Editing an antibody Fv against ribosomal protein L30

The target is 50S ribosomal protein L30 from Candidatus Woesearchaeota: MTNEDVIADIRKGLKTDKMLIGRRRCIKQLKLGKLSKLFLAANCPADALEDIKHYSSMDSVEVVQLDIKNDELGMLCKRQHNISMLGIQK

The starting Fv, numbered sequentially along each chain, is: VH: QVQLQQSRAELARPGASVKMSCKASGYNFRILDVQWVKQRPGQALEWIGYIIALGGYTKNNQKFKDKATLTADKSSSTAYMQLSSLTSDDSAVYYCARDLKGFDYWGQGTTLTVSS VL: DIVLTQSPAILSVTPGDSVSLSCRASQSVGKDLHWYQQRSHESPRLLITYASTLASGIPSRFSGNGSGTDFTLNINSVETEDFGMYFCQQDYDLEYTFGGGTKLEIK

The structures and binding outcomes described here all come from computation, and none has been measured.

The first variant is H:L54F (H: and L: mark the binder's heavy and light chains; target residues have no prefix). This CDR-H2 leucine rests against T2, I7 and I68. The variant is predicted to bind far more weakly than the starting design, which remains the current lead. No reliable pose emerges, so a poor fit of the rigid ring in this background is only a guess.

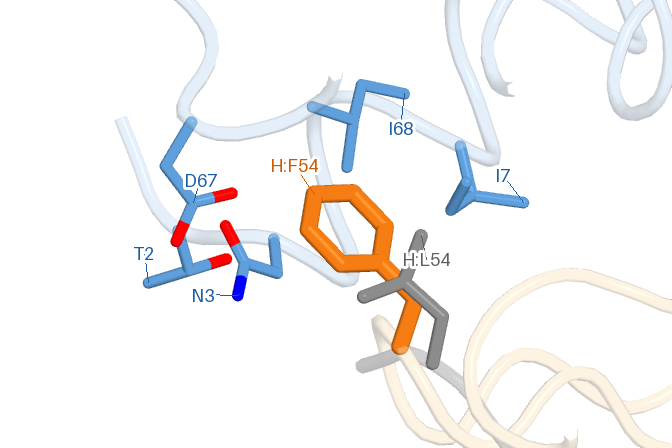
H:L54F near target T2, I7 and I68, with the old side chain gray, the new one orange and target residues blue. Here and below, any dashes link polar atoms that lie close in one sampled model; only those that persist from model to model count as bonds in the text.

The next variant combines H:L54R, H:D99E, H:K101Y and L:L94F. Besides the H:L54 contacts, these involve the H:D99 salt bridge to K78, H:K101 against Q80 and L:L94 against K12. It is predicted to bind far worse, and its placement is uncertain. Arginine may be ill suited to the target isoleucines around H:54, though any of the edits could be responsible.

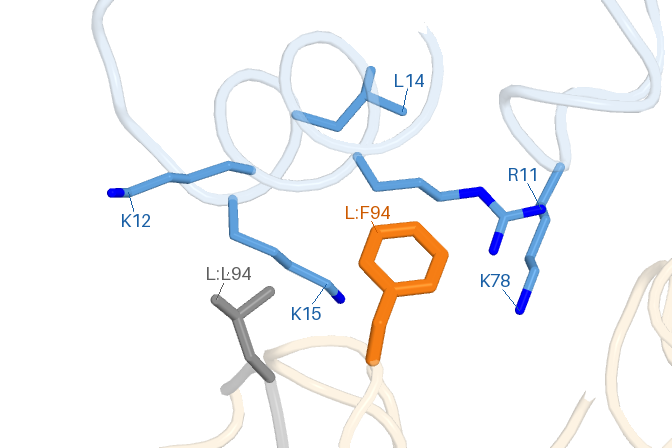
L:L94F with target R11, K12, K15 and K78.

H:I31L comes with H:G56V, H:Y57F and H:D99G. H:I31 sits against E72, M75 and L76, H:G56 grazes E4, H:Y57 lies along E4, I7 and A8, and H:D99 pairs with K78. Predicted binding is much weaker, with no dependable pose. Glycine removes a countercharge for K78, and even leucine's different branching could disturb a close fit.

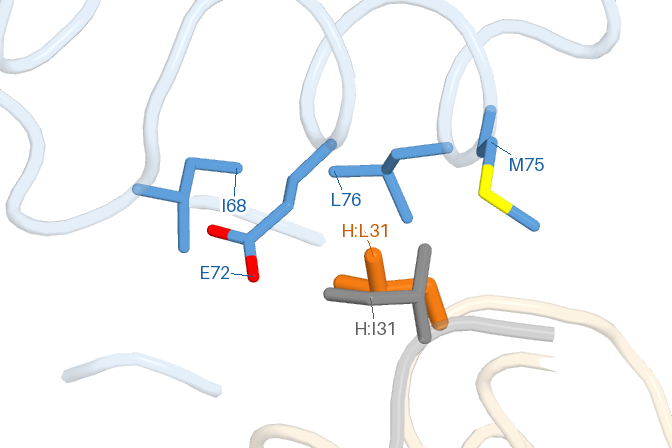
H:I31L with target I68, E72, M75 and L76.

Another variant joins H:I31F to H:Y50G and H:L100I. H:I31 covers M75 and L76, whereas H:Y50 only brushes R11, and H:L100 is at the margin of M75 and K78. The combination is predicted to bind far worse and cannot be placed with confidence. Crowding at H:31 or a cavity left by the tyrosine could each contribute.

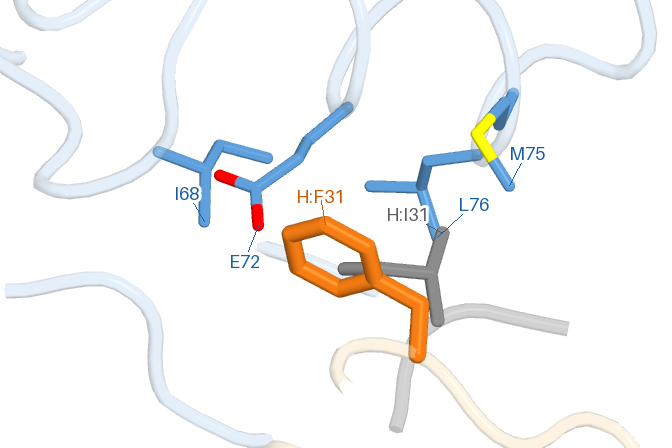
H:I31F laid onto the earlier design's pose, beside target E72, M75 and L76.

H:I31L returns with H:I52E, H:G55Y and H:G56N. Both isoleucines contact L76, while the glycines skim the target's N-terminal end around E4. This variant is predicted to bind much more weakly. With no trustworthy pose, the plausible suspects are a carboxylate next to nonpolar L76 and a bulky ring where the loop may need glycine's flexibility.

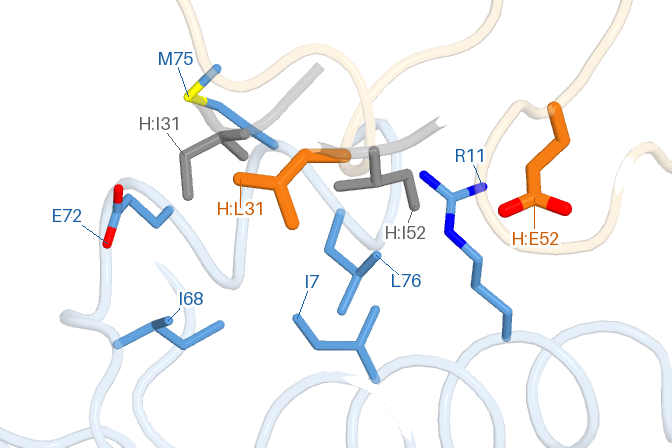
H:I31L and H:I52E with target I7, E72, M75 and L76.

H:Y50W, H:T58Y and L:D32W put large aromatics at positions that make a glancing contact with R11, another with E4 and a salt bridge to K15, respectively. Binding is predicted to be far worse, and the pose is unresolved. The added bulk may be more than the edge of the site can take.

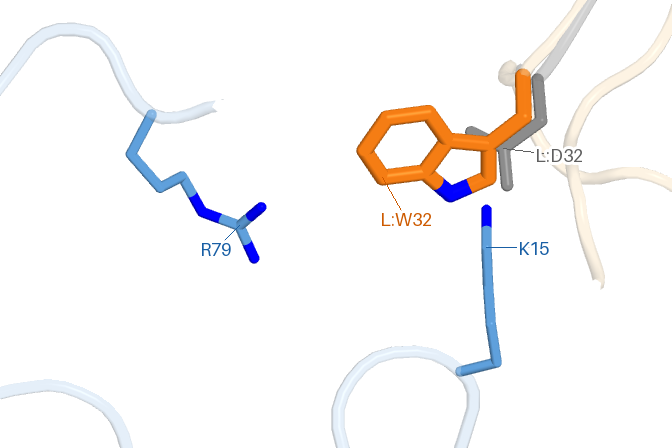
L:D32W laid onto the earlier design's pose, beside target K15 and R79.

H:K101R is a single edit in CDR-H3, where the lysine leans on Q80. The variant is predicted to bind more tightly and becomes the current lead. The arginine keeps Q80, lies against K78 and hydrogen-bonds to the R79 backbone. Elsewhere H:L100 settles onto M75, and L:D32 loses its salt bridge to K15. Since the charge is unchanged, the gain probably comes from the guanidinium's reach, flat face and extra hydrogen-bond donors, which suit this target loop.

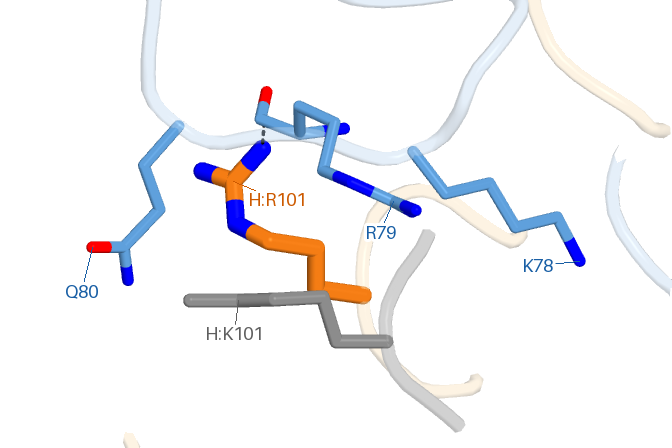
H:K101R with target K78, R79 and Q80.

With H:R101 carried forward, the next edits are H:N28D, H:I52G, H:G55A and H:G56S. In the current lead H:N28 hydrogen-bonds to E72, H:I52 contacts L76, and the glycines just reach E4. The variant is predicted to bind far worse and has no convincing pose. Aspartate may repel E72, and glycine at H:52 leaves no side chain to cover L76.

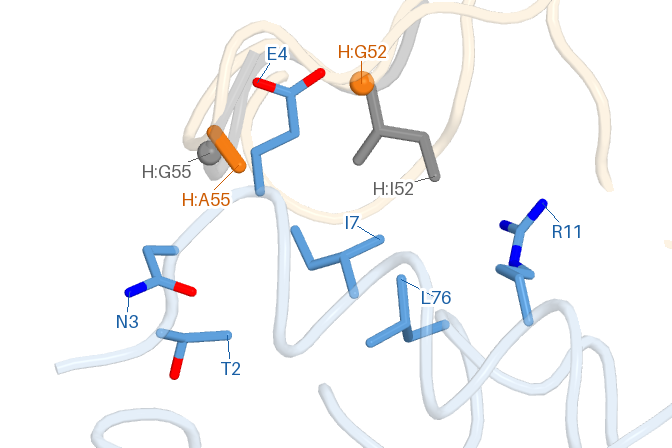
H:G55A and H:I52G laid onto the earlier design's pose, near target E4, I7 and L76.

H:I52F, H:L54V and L:Y92P follow. H:I52 meets L76, H:L54 meets T2, I7 and I68, and L:Y92 brushes K15. This variant is predicted to bind worse than the current lead. The pose shifts: H:F52 spans I7, R11 and L76, H:V54 moves onto E4, I7 and A8, and H:Y57 loses those same residues. New contacts, from H:N28 to E72, H:L32 to K78 and H:K74 to E4, apparently do not compensate. A small valine is probably a poor stand-in for tyrosine on that helix face.

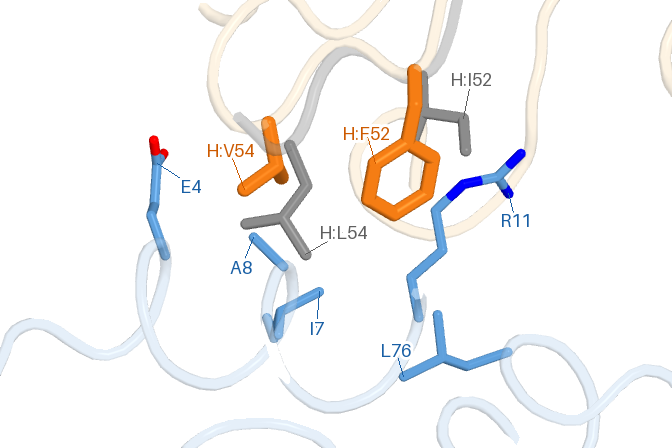
H:L54V and H:I52F, with the old binder laid onto the new pose, near target E4, I7, A8, R11 and L76.

The next set is H:L32F, H:I52V, H:G55D and H:D99G. H:L32 and H:I52 rest on M75 and L76 respectively, H:G55 skims T2, N3 and E4, and H:D99 pairs with K78. Much weaker binding is predicted, without a reliable pose. An aspartate near E4 could be repulsive, and resizing both hydrophobic residues may spoil their fit.

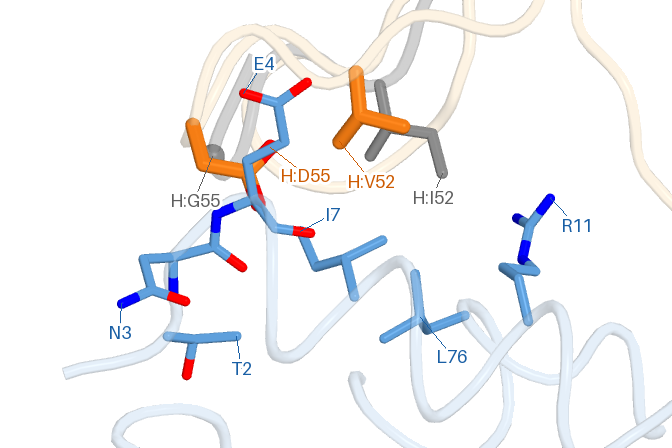
H:G55D and H:I52V laid onto the earlier design's pose, near target N3, E4, I7 and L76.

H:L54F is now combined with H:L100N and L:S52T. H:L54 still contacts T2, I7 and I68, H:L100 lies on M75, and L:S52 has no persistent target contact. The variant is predicted to bind better, and all three edits pass into the current lead. H:F54 fits against N3, I7 and I68, while neither H:N100 nor L:T52 steadily touches the target. H:I52 gains I7, the H:R101 hydrogen bond moves from the backbone of R79 to that of K78, and L:D91 replaces H:D33 in a salt bridge to K78.

Because H:L54F alone does so badly in the starting design, the ring is not simply a better side chain. Its effect seems to depend on H:R101, on the accompanying edits, or on both.

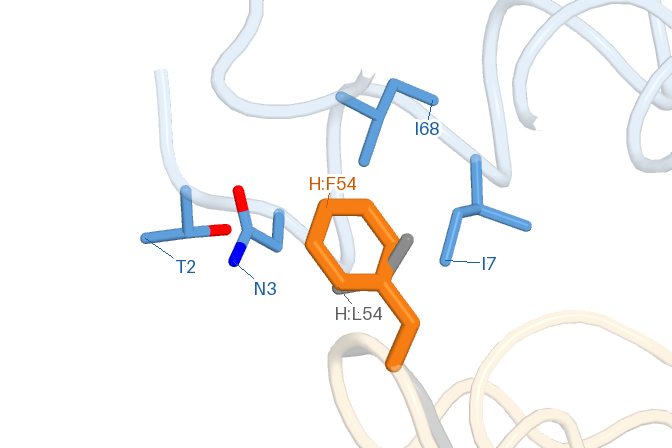
H:L54F with target T2, N3, I7 and I68.

H:N28I, H:G55S and L:Y96L involve residues that make a hydrogen bond to E72, a light touch on N3, E4 and I7, and a hydrogen bond to K78, in that order. The result is predicted to bind far more weakly. H:I28 now lies on M75 and H:S55 on N3, but L:L96 makes no lasting contact and H:I52 loses I7. The new packing probably cannot repay the lost hydrogen bonds, and serine may also distort CDR-H2.

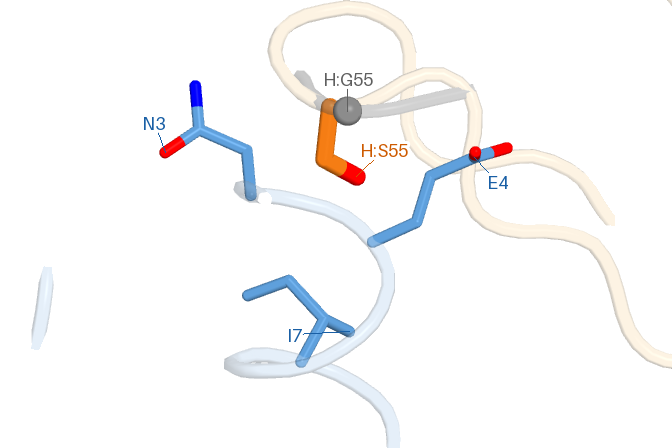
H:G55S with target N3, E4 and I7.

H:G56S is tested alone, at a glycine that grazes E4. Predicted binding is essentially unchanged, and the current lead keeps its glycine. Serine makes the same marginal contact, suggesting room for a small side chain but little for it to do.

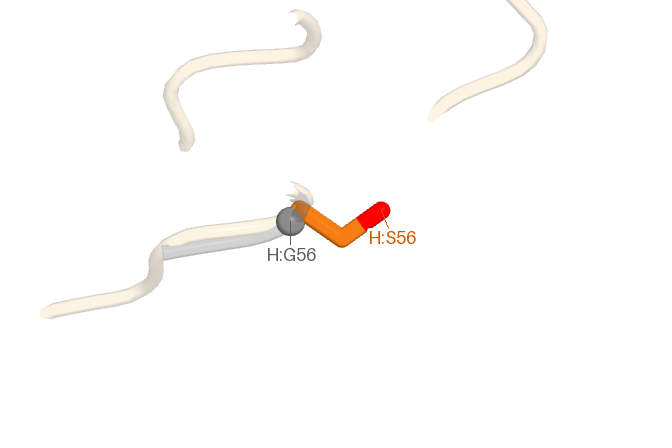
H:G56S, with no target residue close enough to be drawn.

H:I31Y, H:F54L and H:R101L come together. H:I31 covers E72, M75 and L76, H:F54 covers N3, I7 and I68, and H:R101 holds K78 and Q80. The variant is predicted to bind much worse, and no pose is well supported. Leucine cannot make arginine's side-chain hydrogen bond, and tyrosine may be too large at H:31.

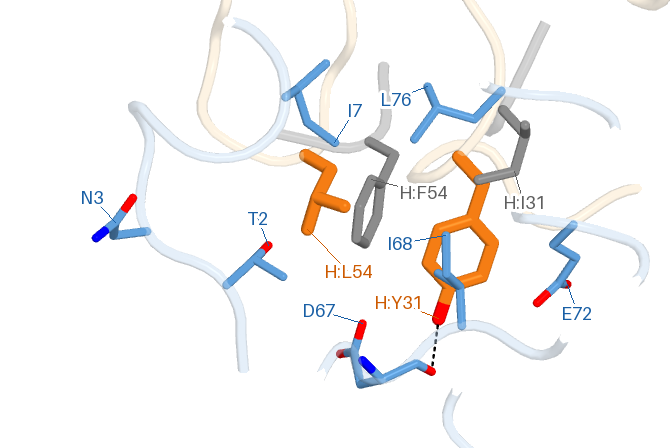
H:I31Y and H:F54L with target N3, I7, I68, E72 and L76.

Next are H:I31G, H:G55I, H:N100G and L:D93G. Only H:I31 is firmly engaged, on E72, M75 and L76; H:G55 skims the target's first helix, L:D93 brushes K15, and H:N100 has no stable contact. Binding is predicted to be far weaker, with the placement uncertain. Stripping the side chain from H:31 and adding a branched one at H:55 are the likeliest costs.

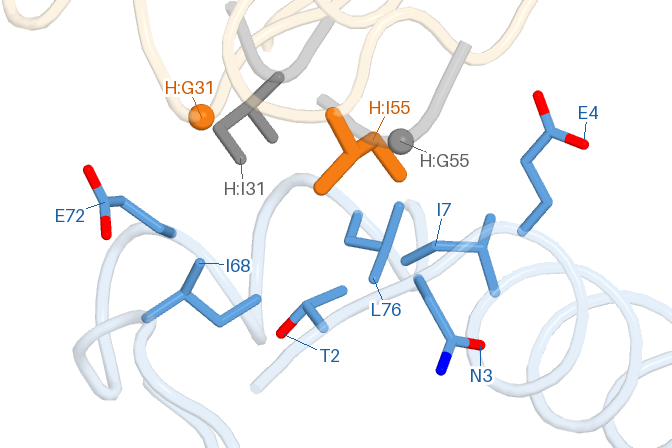
H:I31G and H:G55I with target N3, E4, I7, E72 and L76.

H:R30I is combined with H:I52V, H:F54I and H:D99L. H:R30 and H:D99 form salt bridges with E72 and K78 respectively, H:I52 lies against I7 and L76, and H:F54 against N3, I7 and I68. The variant is predicted to bind far worse and finds no well-defined pose. Nonpolar side chains cannot keep either salt bridge, and the smaller CDR-H2 residues may leave gaps around I7.

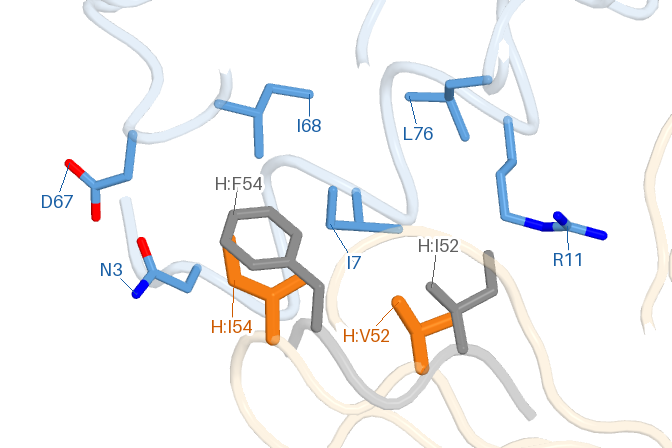
H:F54I and H:I52V with target N3, I7, I68 and L76.

Another variant carries H:V34T, H:F103I, L:Y92A and L:D93G. Neither heavy-chain residue consistently contacts the target, L:Y92 makes a backbone hydrogen bond to K15, and L:D93 only grazes that lysine. It is predicted to bind more tightly and becomes the current lead. L:A92 keeps the hydrogen bond, which needs no ring, and L:G93 keeps the light touch. H:L32 loses M75, and the H:D99 salt bridge to K78 disappears. These contacts do not explain the gain; a subtle change in loop packing is possible.

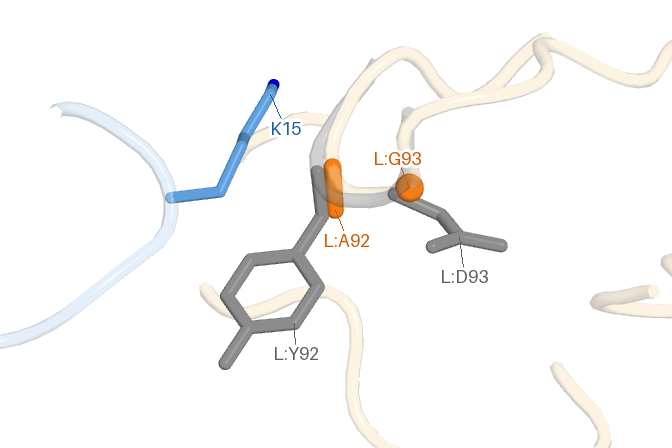
L:Y92A and L:D93G with target K15.

H:D33W comes with H:I52D, H:R101N and L:D91W. H:D33 pairs with R11, H:I52 covers I7 and L76, and H:R101 holds K78 and Q80, while L:D91 makes a salt bridge to K78 and a backbone hydrogen bond to K15. The variant is predicted to bind far more weakly, with no reliable placement. The tryptophans remove partners for two positive target residues, aspartate probably suits the nonpolar patch poorly, and asparagine may be too short to reach the K78 backbone.

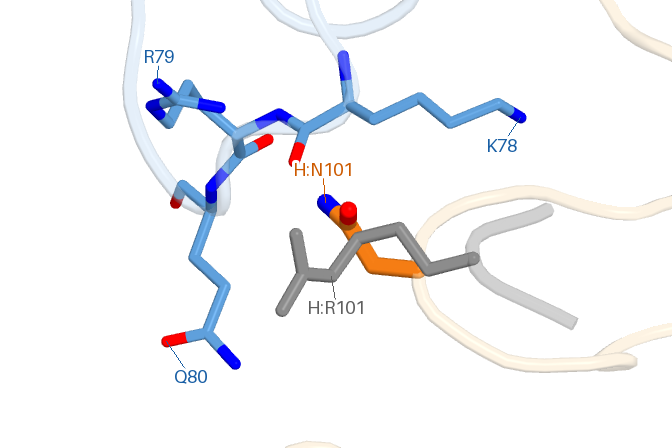
H:R101N with target K78, R79 and Q80.

The best design overall carries H:V34T, H:L54F, H:L100N, H:K101R, H:F103I, L:S52T, L:Y92A and L:D93G. It is predicted to bind far better than the start, and its interface is modelled with confidence. Its sequence is: VH: QVQLQQSRAELARPGASVKMSCKASGYNFRILDTQWVKQRPGQALEWIGYIIAFGGYTKNNQKFKDKATLTADKSSSTAYMQLSSLTSDDSAVYYCARDNRGIDYWGQGTTLTVSS VL: DIVLTQSPAILSVTPGDSVSLSCRASQSVGKDLHWYQQRSHESPRLLITYATTLASGIPSRFSGNGSGTDFTLNINSVETEDFGMYFCQQDAGLEYTFGGGTKLEIK

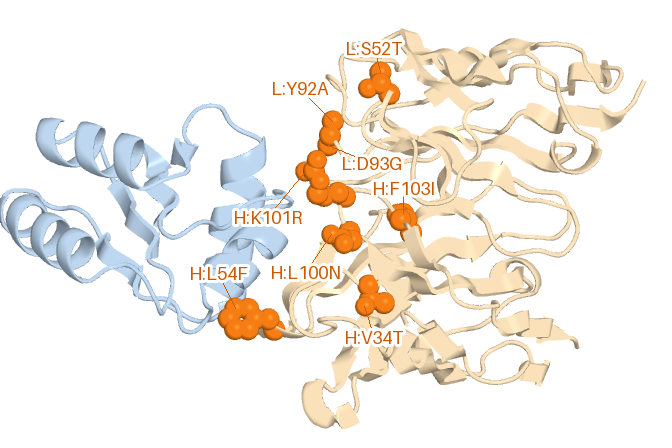
The final complex, with the target pale blue, the binder pale orange and the side chains that differ from the start as orange spheres.

For this target, the predictions favor closely fitted hydrophobic side chains on the helices: isoleucine at H:31 over M75 and L76, isoleucine at H:52 against I7 and L76, and tyrosine at H:57 along E4, I7 and A8. Phenylalanine at H:54 covers I7 and I68, but is favored only in the company of other edits.

Around that core, they favor polar partners for the target's charges. H:N28 and H:R30 meet E72, H:D33 and H:Y50 meet R11, and L:D91 and L:Y96 meet K78. The CDR-L3 backbone holds K15, with L:L94 lying against K12 and K15. Arginine at H:101, reaching the backbone of the loop from K78 to Q80, is the only gain traced to a single edit.

The predictions disfavor variants that resize H:I31 or H:I52, put charge into the hydrophobic core, replace H:G55, or trade the polar partners for nonpolar or bulky side chains. Those edits all come in combinations, so each is a caution and not an isolated rule.